Designing a minibinder against a TIGR04076 family protein

This site asks a binder to handle several kinds of chemistry at once. On the TIGR04076 family protein from a Candidatus Bathyarchaeota archaeon, strands and loops present lysines and arginines among acidic residues, hydrophobic side chains and glycines. Covering such a surface strips water from charges and backbone groups, which is costly unless they find new partners.

Target sequence: MSSKEKYRLVITVKEIRGRCPVYKVGDKITIESPKIIINRTDNLCIHALGAMLSILVPLSHGTSFKQLGLAKKETEKGYIQCLDPGKPYTNGGTVFFEIKREKSLRQTT

Starting minibinder, 84 residues: NPGSPAARRERRAVFQRMRALIDRINEVNDPSLEPLKDRLQELLRRHLDVMDSDDPADVAEAARVEAEFEPLEAEIERRIAALQ

A model of the two together, with the target as the first chain:
Amino acid sequence: MSSKEKYRLVITVKEIRGRCPVYKVGDKITIESPKIIINRTDNLCIHALGAMLSILVPLSHGTSFKQLGLAKKETEKGYIQCLDPGKPYTNGGTVFFEIKREKSLRQTT
Amino acid sequence: NPGSPAARRERRAVFQRMRALIDRINEVNDPSLEPLKDRLQELLRRHLDVMDSDDPADVAEAARVEAEFEPLEAEIERRIAALQ
Repeated sequence: MSSKEKYRLVITVKEIRGRCPVYKVGDKITIESPKIIINRTDNLCIHALGAMLSILVPLSHGTSFKQLGLAKKETEKGYIQCLDPGKPYTNGGTVFFEIKREKSLRQTT
Repeated sequence: NPGSPAARRERRAVFQRMRALIDRINEVNDPSLEPLKDRLQELLRRHLDVMDSDDPADVAEAARVEAEFEPLEAEIERRIAALQ
């Protein structure tokens, strides 16, 4: 992996089981590491961010989704949940995110 | 034309109606609605995957989801009305 190669991550709320006060299905979070791209992000739950912190930079630099445990096979997308396990353990809900990798629009050759 | 900007706007409008119905179910907060909410969440996920695509197979899938949504919406509305 080249030190100049970076990817944009587009994180999409794919499913919500129970309730989430922050997200609706289809909401997005956009990462161009080390930045969260605010004008391409609907909302950012701090608990969901906490769940993703360890994988955002590696994914932005091309680390395999499968190697991180986020996909079944080698692919350019993967899945992660928020920290809330939902009922019966909490009164909230569980958000499931799909993460897709895109080439950065600001990449130079 | 199923790939026109107008057709895409209409698919997005249906998506927003499905999202809004989820919100109404959550506001009512009644366990009897949970099976219907599960079915609506599945339709939302399927629609999200295809609603912005012009590929004929995806347009056909969006149409199938929307057709499944219509009777489900009516059932959810009836149940919400009965609970209030």

All structures and binding effects described here come from computational prediction, not laboratory measurement. Each design is made from, and compared with, the reference: the best design so far, initially the starting sequence. Changes always refer to the binder.

1. Q: Is R19V+N26H predicted to bind the target better than, worse than or the same as the reference? A: Worse. In the reference's first helix, binder R19 rests against target K24, hydrogen-bonds to the target V25 backbone and forms a salt bridge with target D27. Binder N26 contacts a different R19, the target's own. The variant has no reliable placement. Valine cannot supply arginine's polar bonds, but either change may be responsible.

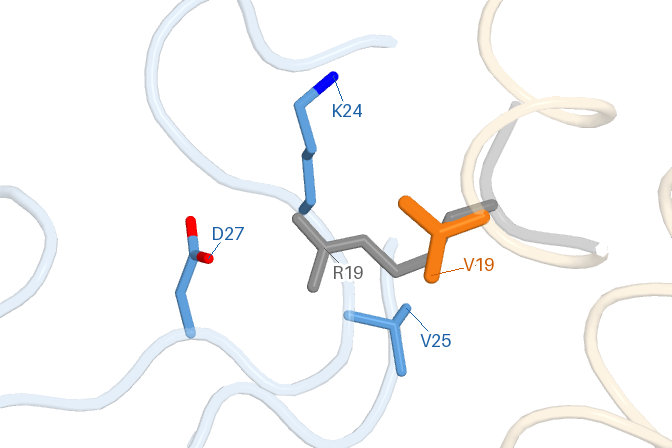
R19V beside target K24, V25 and D27, with the old side chain gray, the new one orange and target residues blue. Only one of the repeated predictions is pictured each time, with dashes for its possible hydrogen bonds; the discussion ignores those that don't recur across predictions.

2. Q: Gain, loss or no change in predicted binding from F15S+R45Q? A: Loss. Binder F15, in the first helix, packs against target V25, while binder R45, in the second, lies against target K14. The model cannot settle on a bound arrangement for the variant. Serine plausibly gives up hydrophobic cover, though its effect is not separated from glutamine's.

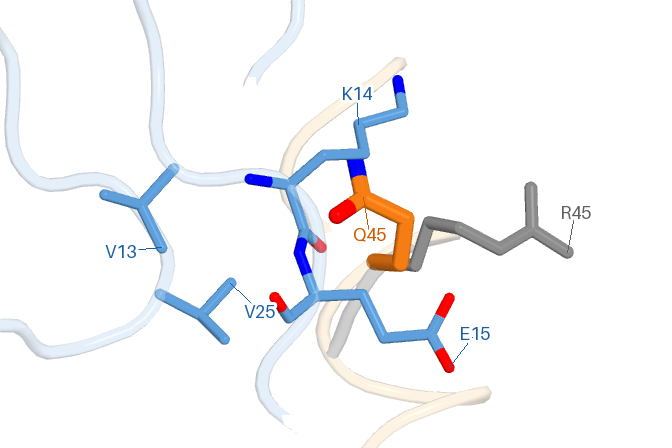
R45Q, laid onto the reference pose, with target V13, K14, E15 and V25.

3. Q: Does E34D+L44A favor or disfavor binding? A: It favors binding in the prediction, and this design becomes the reference. Both changes lie in the second helix. Binder E34 has no steady partner, whereas the shorter D34 forms a salt bridge with target R19. Binder A44 retains leucine's contact with target V25. Elsewhere, binder R19 gains contact with target G26, binder I22 with target K24, and binder Q41 with the target V25 backbone, while binder N26 and K37 release target R19 and G18, respectively. The charge pair and reduced bulk may together reseat the helices.

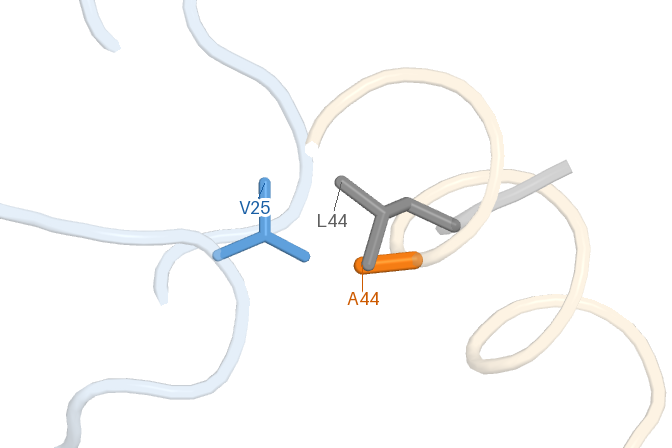
L44A beside target V25.

4. Q: Does R19F raise, lower or preserve binding? A: It lowers predicted binding sharply. Binder R19 sits near the like charge of target K24, yet packs against it and G26 while bonding to target D27 and the V25 backbone. With phenylalanine, no dependable complex emerges. This lone change suggests that arginine's polar bonds outweigh the nearby repulsion.

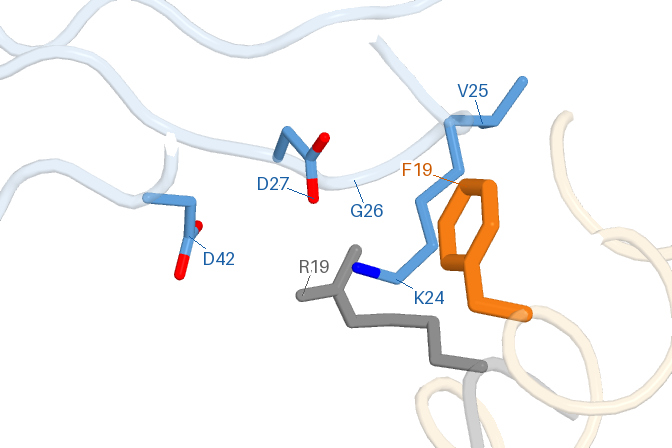
R19F with target K24, V25, G26, D27 and D42.

5. Q: Does L48V tend to improve or spoil binding? A: It is predicted to spoil it badly. Binder L48, in the second helix, leans on target K14 in this reference, and the valine variant cannot be placed with confidence. Valine is shorter and less comfortable in a helix, so it may fail to reach the hydrocarbon stem of that lysine.

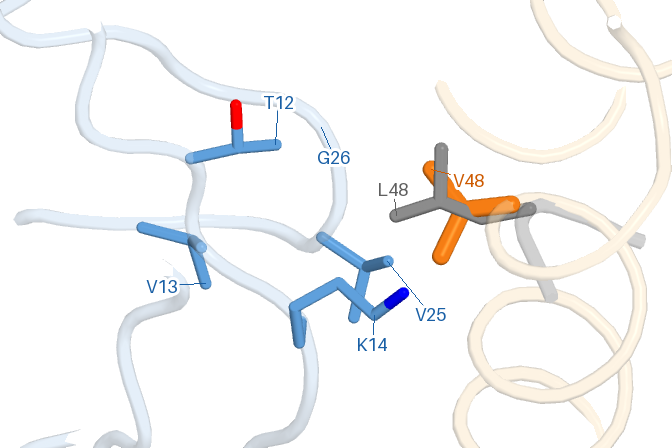
L48V with target T12, V13, K14, V25 and G26.

6. Q: Is F15T+R45K better, worse or the same for modelled binding? A: Much worse. Binder F15 covers target V25 and G26, and binder R45 now lies against target E15. The variant's position on the target is uncertain. Lysine keeps the positive charge, whereas threonine lacks the broad ring, making F15T the likelier cause, although neither change is tested alone.

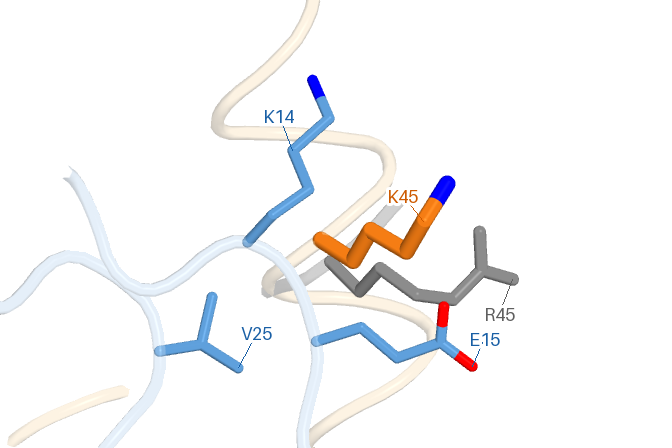
R45K with target K14, E15 and V25.

7. Q: Gain, loss or no change from R19N+D23Y? A: A large predicted loss. In the first helix, binder R19 pairs with target D27 and binder D23 with target K24. The changes remove both binder charges, and no convincing pose remains. These complementary salt bridges probably help hold the helix in register.

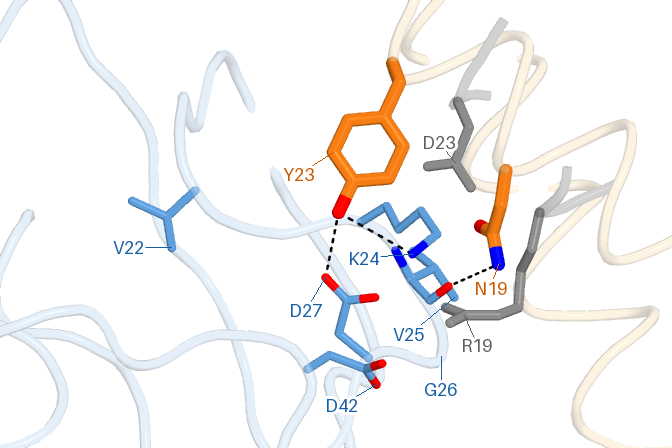
R19N+D23Y with target V22, K24, V25, G26, D27 and D42.

8. Q: Does Q41N favor or disfavor binding? A: It favors computed binding and is carried into the reference. Binder Q41, in the second helix, hydrogen-bonds to the target V25 backbone. The shorter asparagine only grazes target I16, G18 and V25, and binder R19 loses its packing against target G26. The contacts do not explain this improvement.

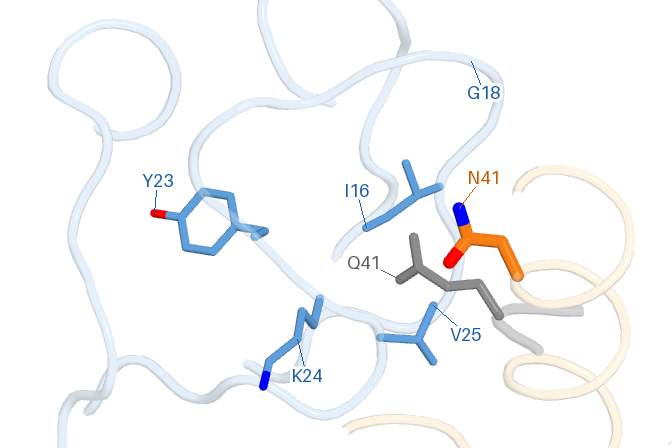
Q41N with target I16, G18, Y23, K24 and V25.

9. Q: Does R19A+D34N raise, lower or preserve binding? A: It lowers expected binding greatly. Alanine removes the side chain that links binder position 19 to target K24, V25 and D27. Asparagine resembles binder D34 in shape but lacks the charge for its salt bridge with target R19. No trustworthy complex is found, perhaps because each helix loses a charged anchor.

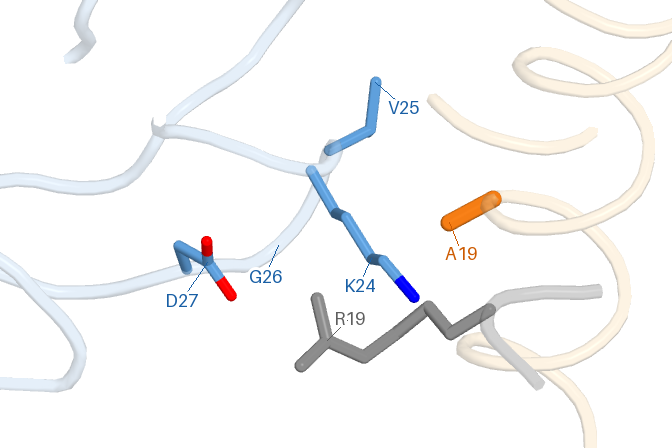
R19A with target K24, V25, G26 and D27.

10. Q: Does R19Y+I22D+N41W tend to improve or spoil binding? A: It spoils predicted binding severely. Tyrosine cannot reproduce the salt bridge from binder R19 to target D27. Aspartate replaces the hydrophobic binder I22 against target K24, and tryptophan adds bulk where binder N41 just brushes the target. Without a reliable pose, the damage cannot be divided among them.

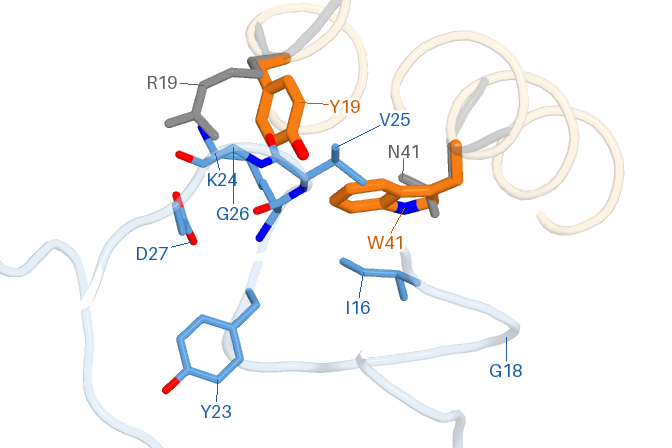
R19Y+N41W, laid onto the reference pose, with target I16, G18, Y23, K24, V25, G26 and D27.

11. Q: Is N41I+D49W expected to bind better than, worse than or the same as the reference? A: Far worse. Binder N41 lightly touches target I16, G18 and V25, while binder D49, farther along the second helix, forms a salt bridge with target K14. The variant finds no settled position. Losing that charge pair is a plausible cause, though either hydrophobic replacement may also fit poorly.

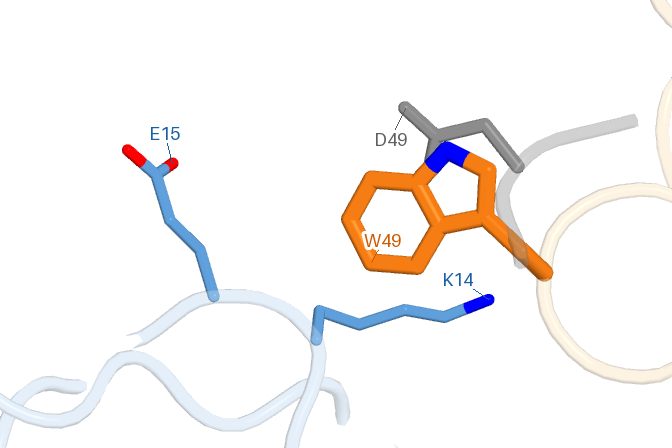
D49W beside target K14 and E15.

12. Q: Gain, loss or no change from D34E+D49Q? A: A large loss in modelled binding. Binder E34 still touches target R19 but lacks the salt bridge made by aspartate. Neutral binder Q49 scarcely reaches target K14, the former charge partner at that position. Both losses may contribute, and glutamate's behavior suggests that length matters alongside charge.

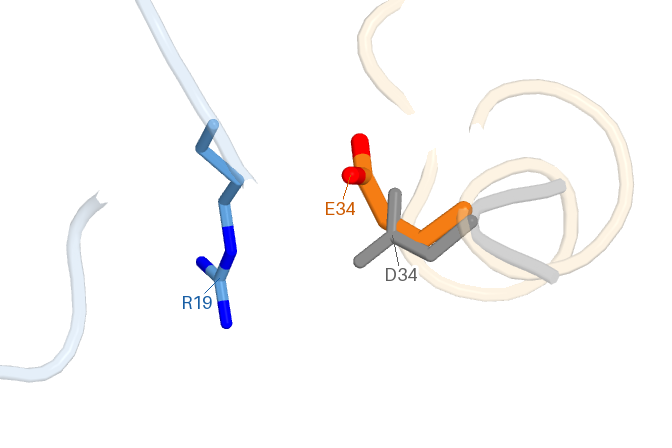
D34E beside target R19.

13. Q: Does K37L+R45K+L48F favor or disfavor binding? A: It is predicted to favor it, and all three changes enter the reference. Binder K37 has no stable contact, whereas L37 packs against target R19 without bringing a like charge. Binder K45 keeps arginine's contact with target E15. Binder F48 extends leucine's coverage of target K14 and V25 to T12 and G26. Elsewhere, binder N26 hydrogen-bonds to target R19, binder D34 pairs with target K87, and binder D38 bonds to the target G18 backbone. Broader packing may explain the gain, but no single change can claim it.

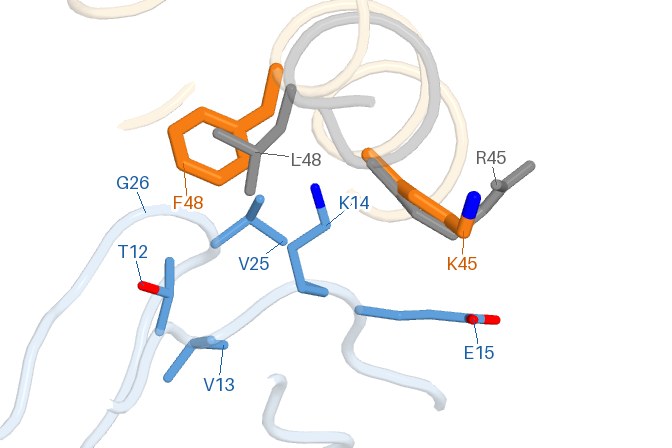
L48F+R45K with target T12, V13, K14, E15, V25 and G26.

14. Q: Does R19Y+L37D raise, lower or preserve binding? A: It lowers computed binding steeply. Binder R19 again gives up its pairing with target D27, and aspartate replaces the leucine lying against target R19. An acid beside that arginine might seem attractive, but the variant has no credible pose. Any such attraction apparently fails to offset what is removed.

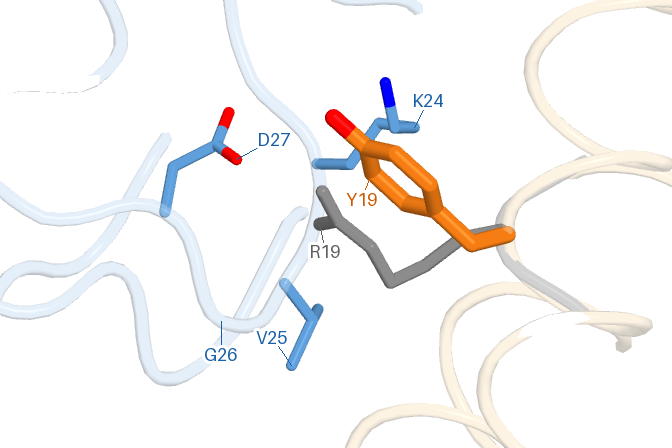
R19Y, laid onto the reference pose, with target K24, V25, G26 and D27.

15. Q: Does N41F+K45F tend to improve or spoil binding? A: It spoils it heavily in the prediction. In this reference, binder N41 touches target I16 and hydrogen-bonds to the target G18 backbone, while binder K45 lies against target E15. The variant's contacts cannot be established. Rigid nonpolar rings may crowd this stretch or cover polar groups without satisfying them.

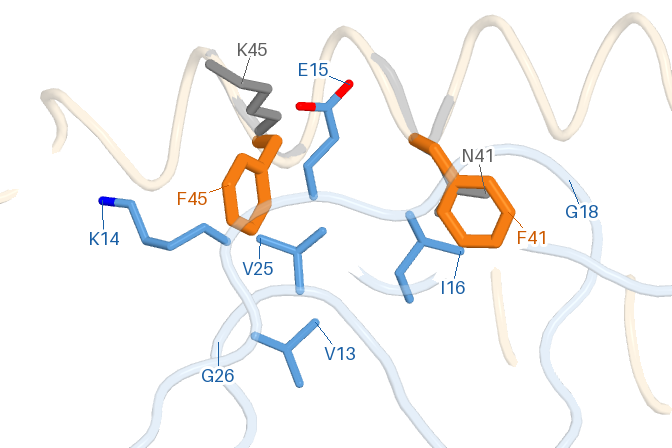
N41F+K45F, laid onto the reference pose, with target V13, K14, E15, I16, G18, V25 and G26.

16. Q: Is I22V+N26Q better, worse or the same for predicted binding? A: Better, and both first-helix changes are kept. Binder V22 preserves isoleucine's packing against target K24. Binder Q26 retains the hydrogen bond to target R19 and adds one to the target C20 backbone, although binder N41 loses its bond to target G18. Glutamine's longer reach may help, but its effect is not isolated from valine's.

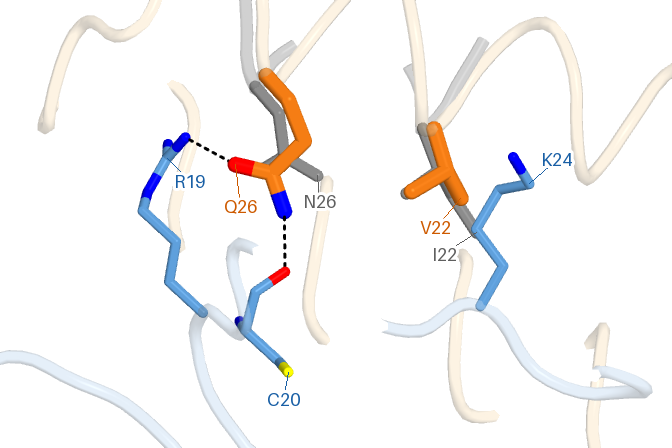
N26Q+I22V with target R19, C20 and K24.

The best design overall is design 16, which carries I22V+N26Q+E34D+K37L+Q41N+L44A+R45K+L48F. It is predicted to bind far better than the start, with a confidently modelled interface.

Final sequence: NPGSPAARRERRAVFQRMRALVDRIQEVNDPSLDPLLDRLNELAKRHFDVMDSDDPADVAEAARVEAEFEPLEAEIERRIAALQ

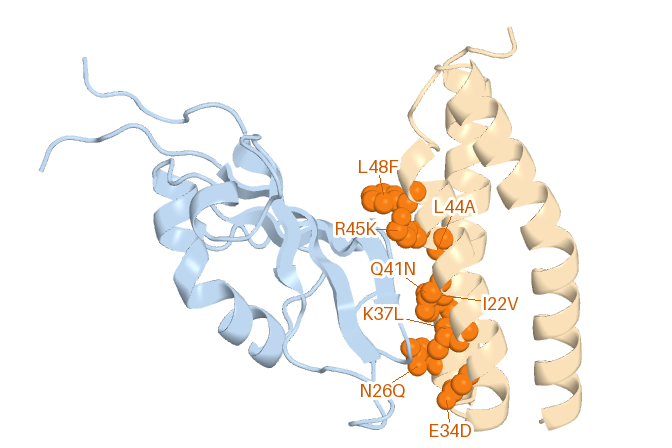
The whole final complex, with the target pale blue, the binder pale orange and side chains that differ from the start as orange spheres.

The predictions favor a binder that surrounds hydrophobic packing with matched charges. In the first helix, that means arginine at 19 for target D27 and the V25 backbone, and aspartate at 23 for target K24. In the second, it means aspartate at 34 for target R19 and K87, and at 49 for target K14.

For packing, they favor phenylalanines at binder positions 15 and 48 over target V25 and G26, a small alanine at 44 against target V25, and aliphatic side chains at 22 and 37 against target K24 and R19, respectively. Binder Q26 and D38 supply hydrogen bonds to the target's loop backbone, while a compact N41 and a flexible K45 lie beside target I16 and E15.

The predictions disfavor replacing binder R19, shrinking 15 or 48, neutralizing the paired aspartates, and putting bulky hydrophobic groups at 41. Only R19F, L48V and Q41N are tested alone, so the other preferences are inferred from combined changes and modelled contacts.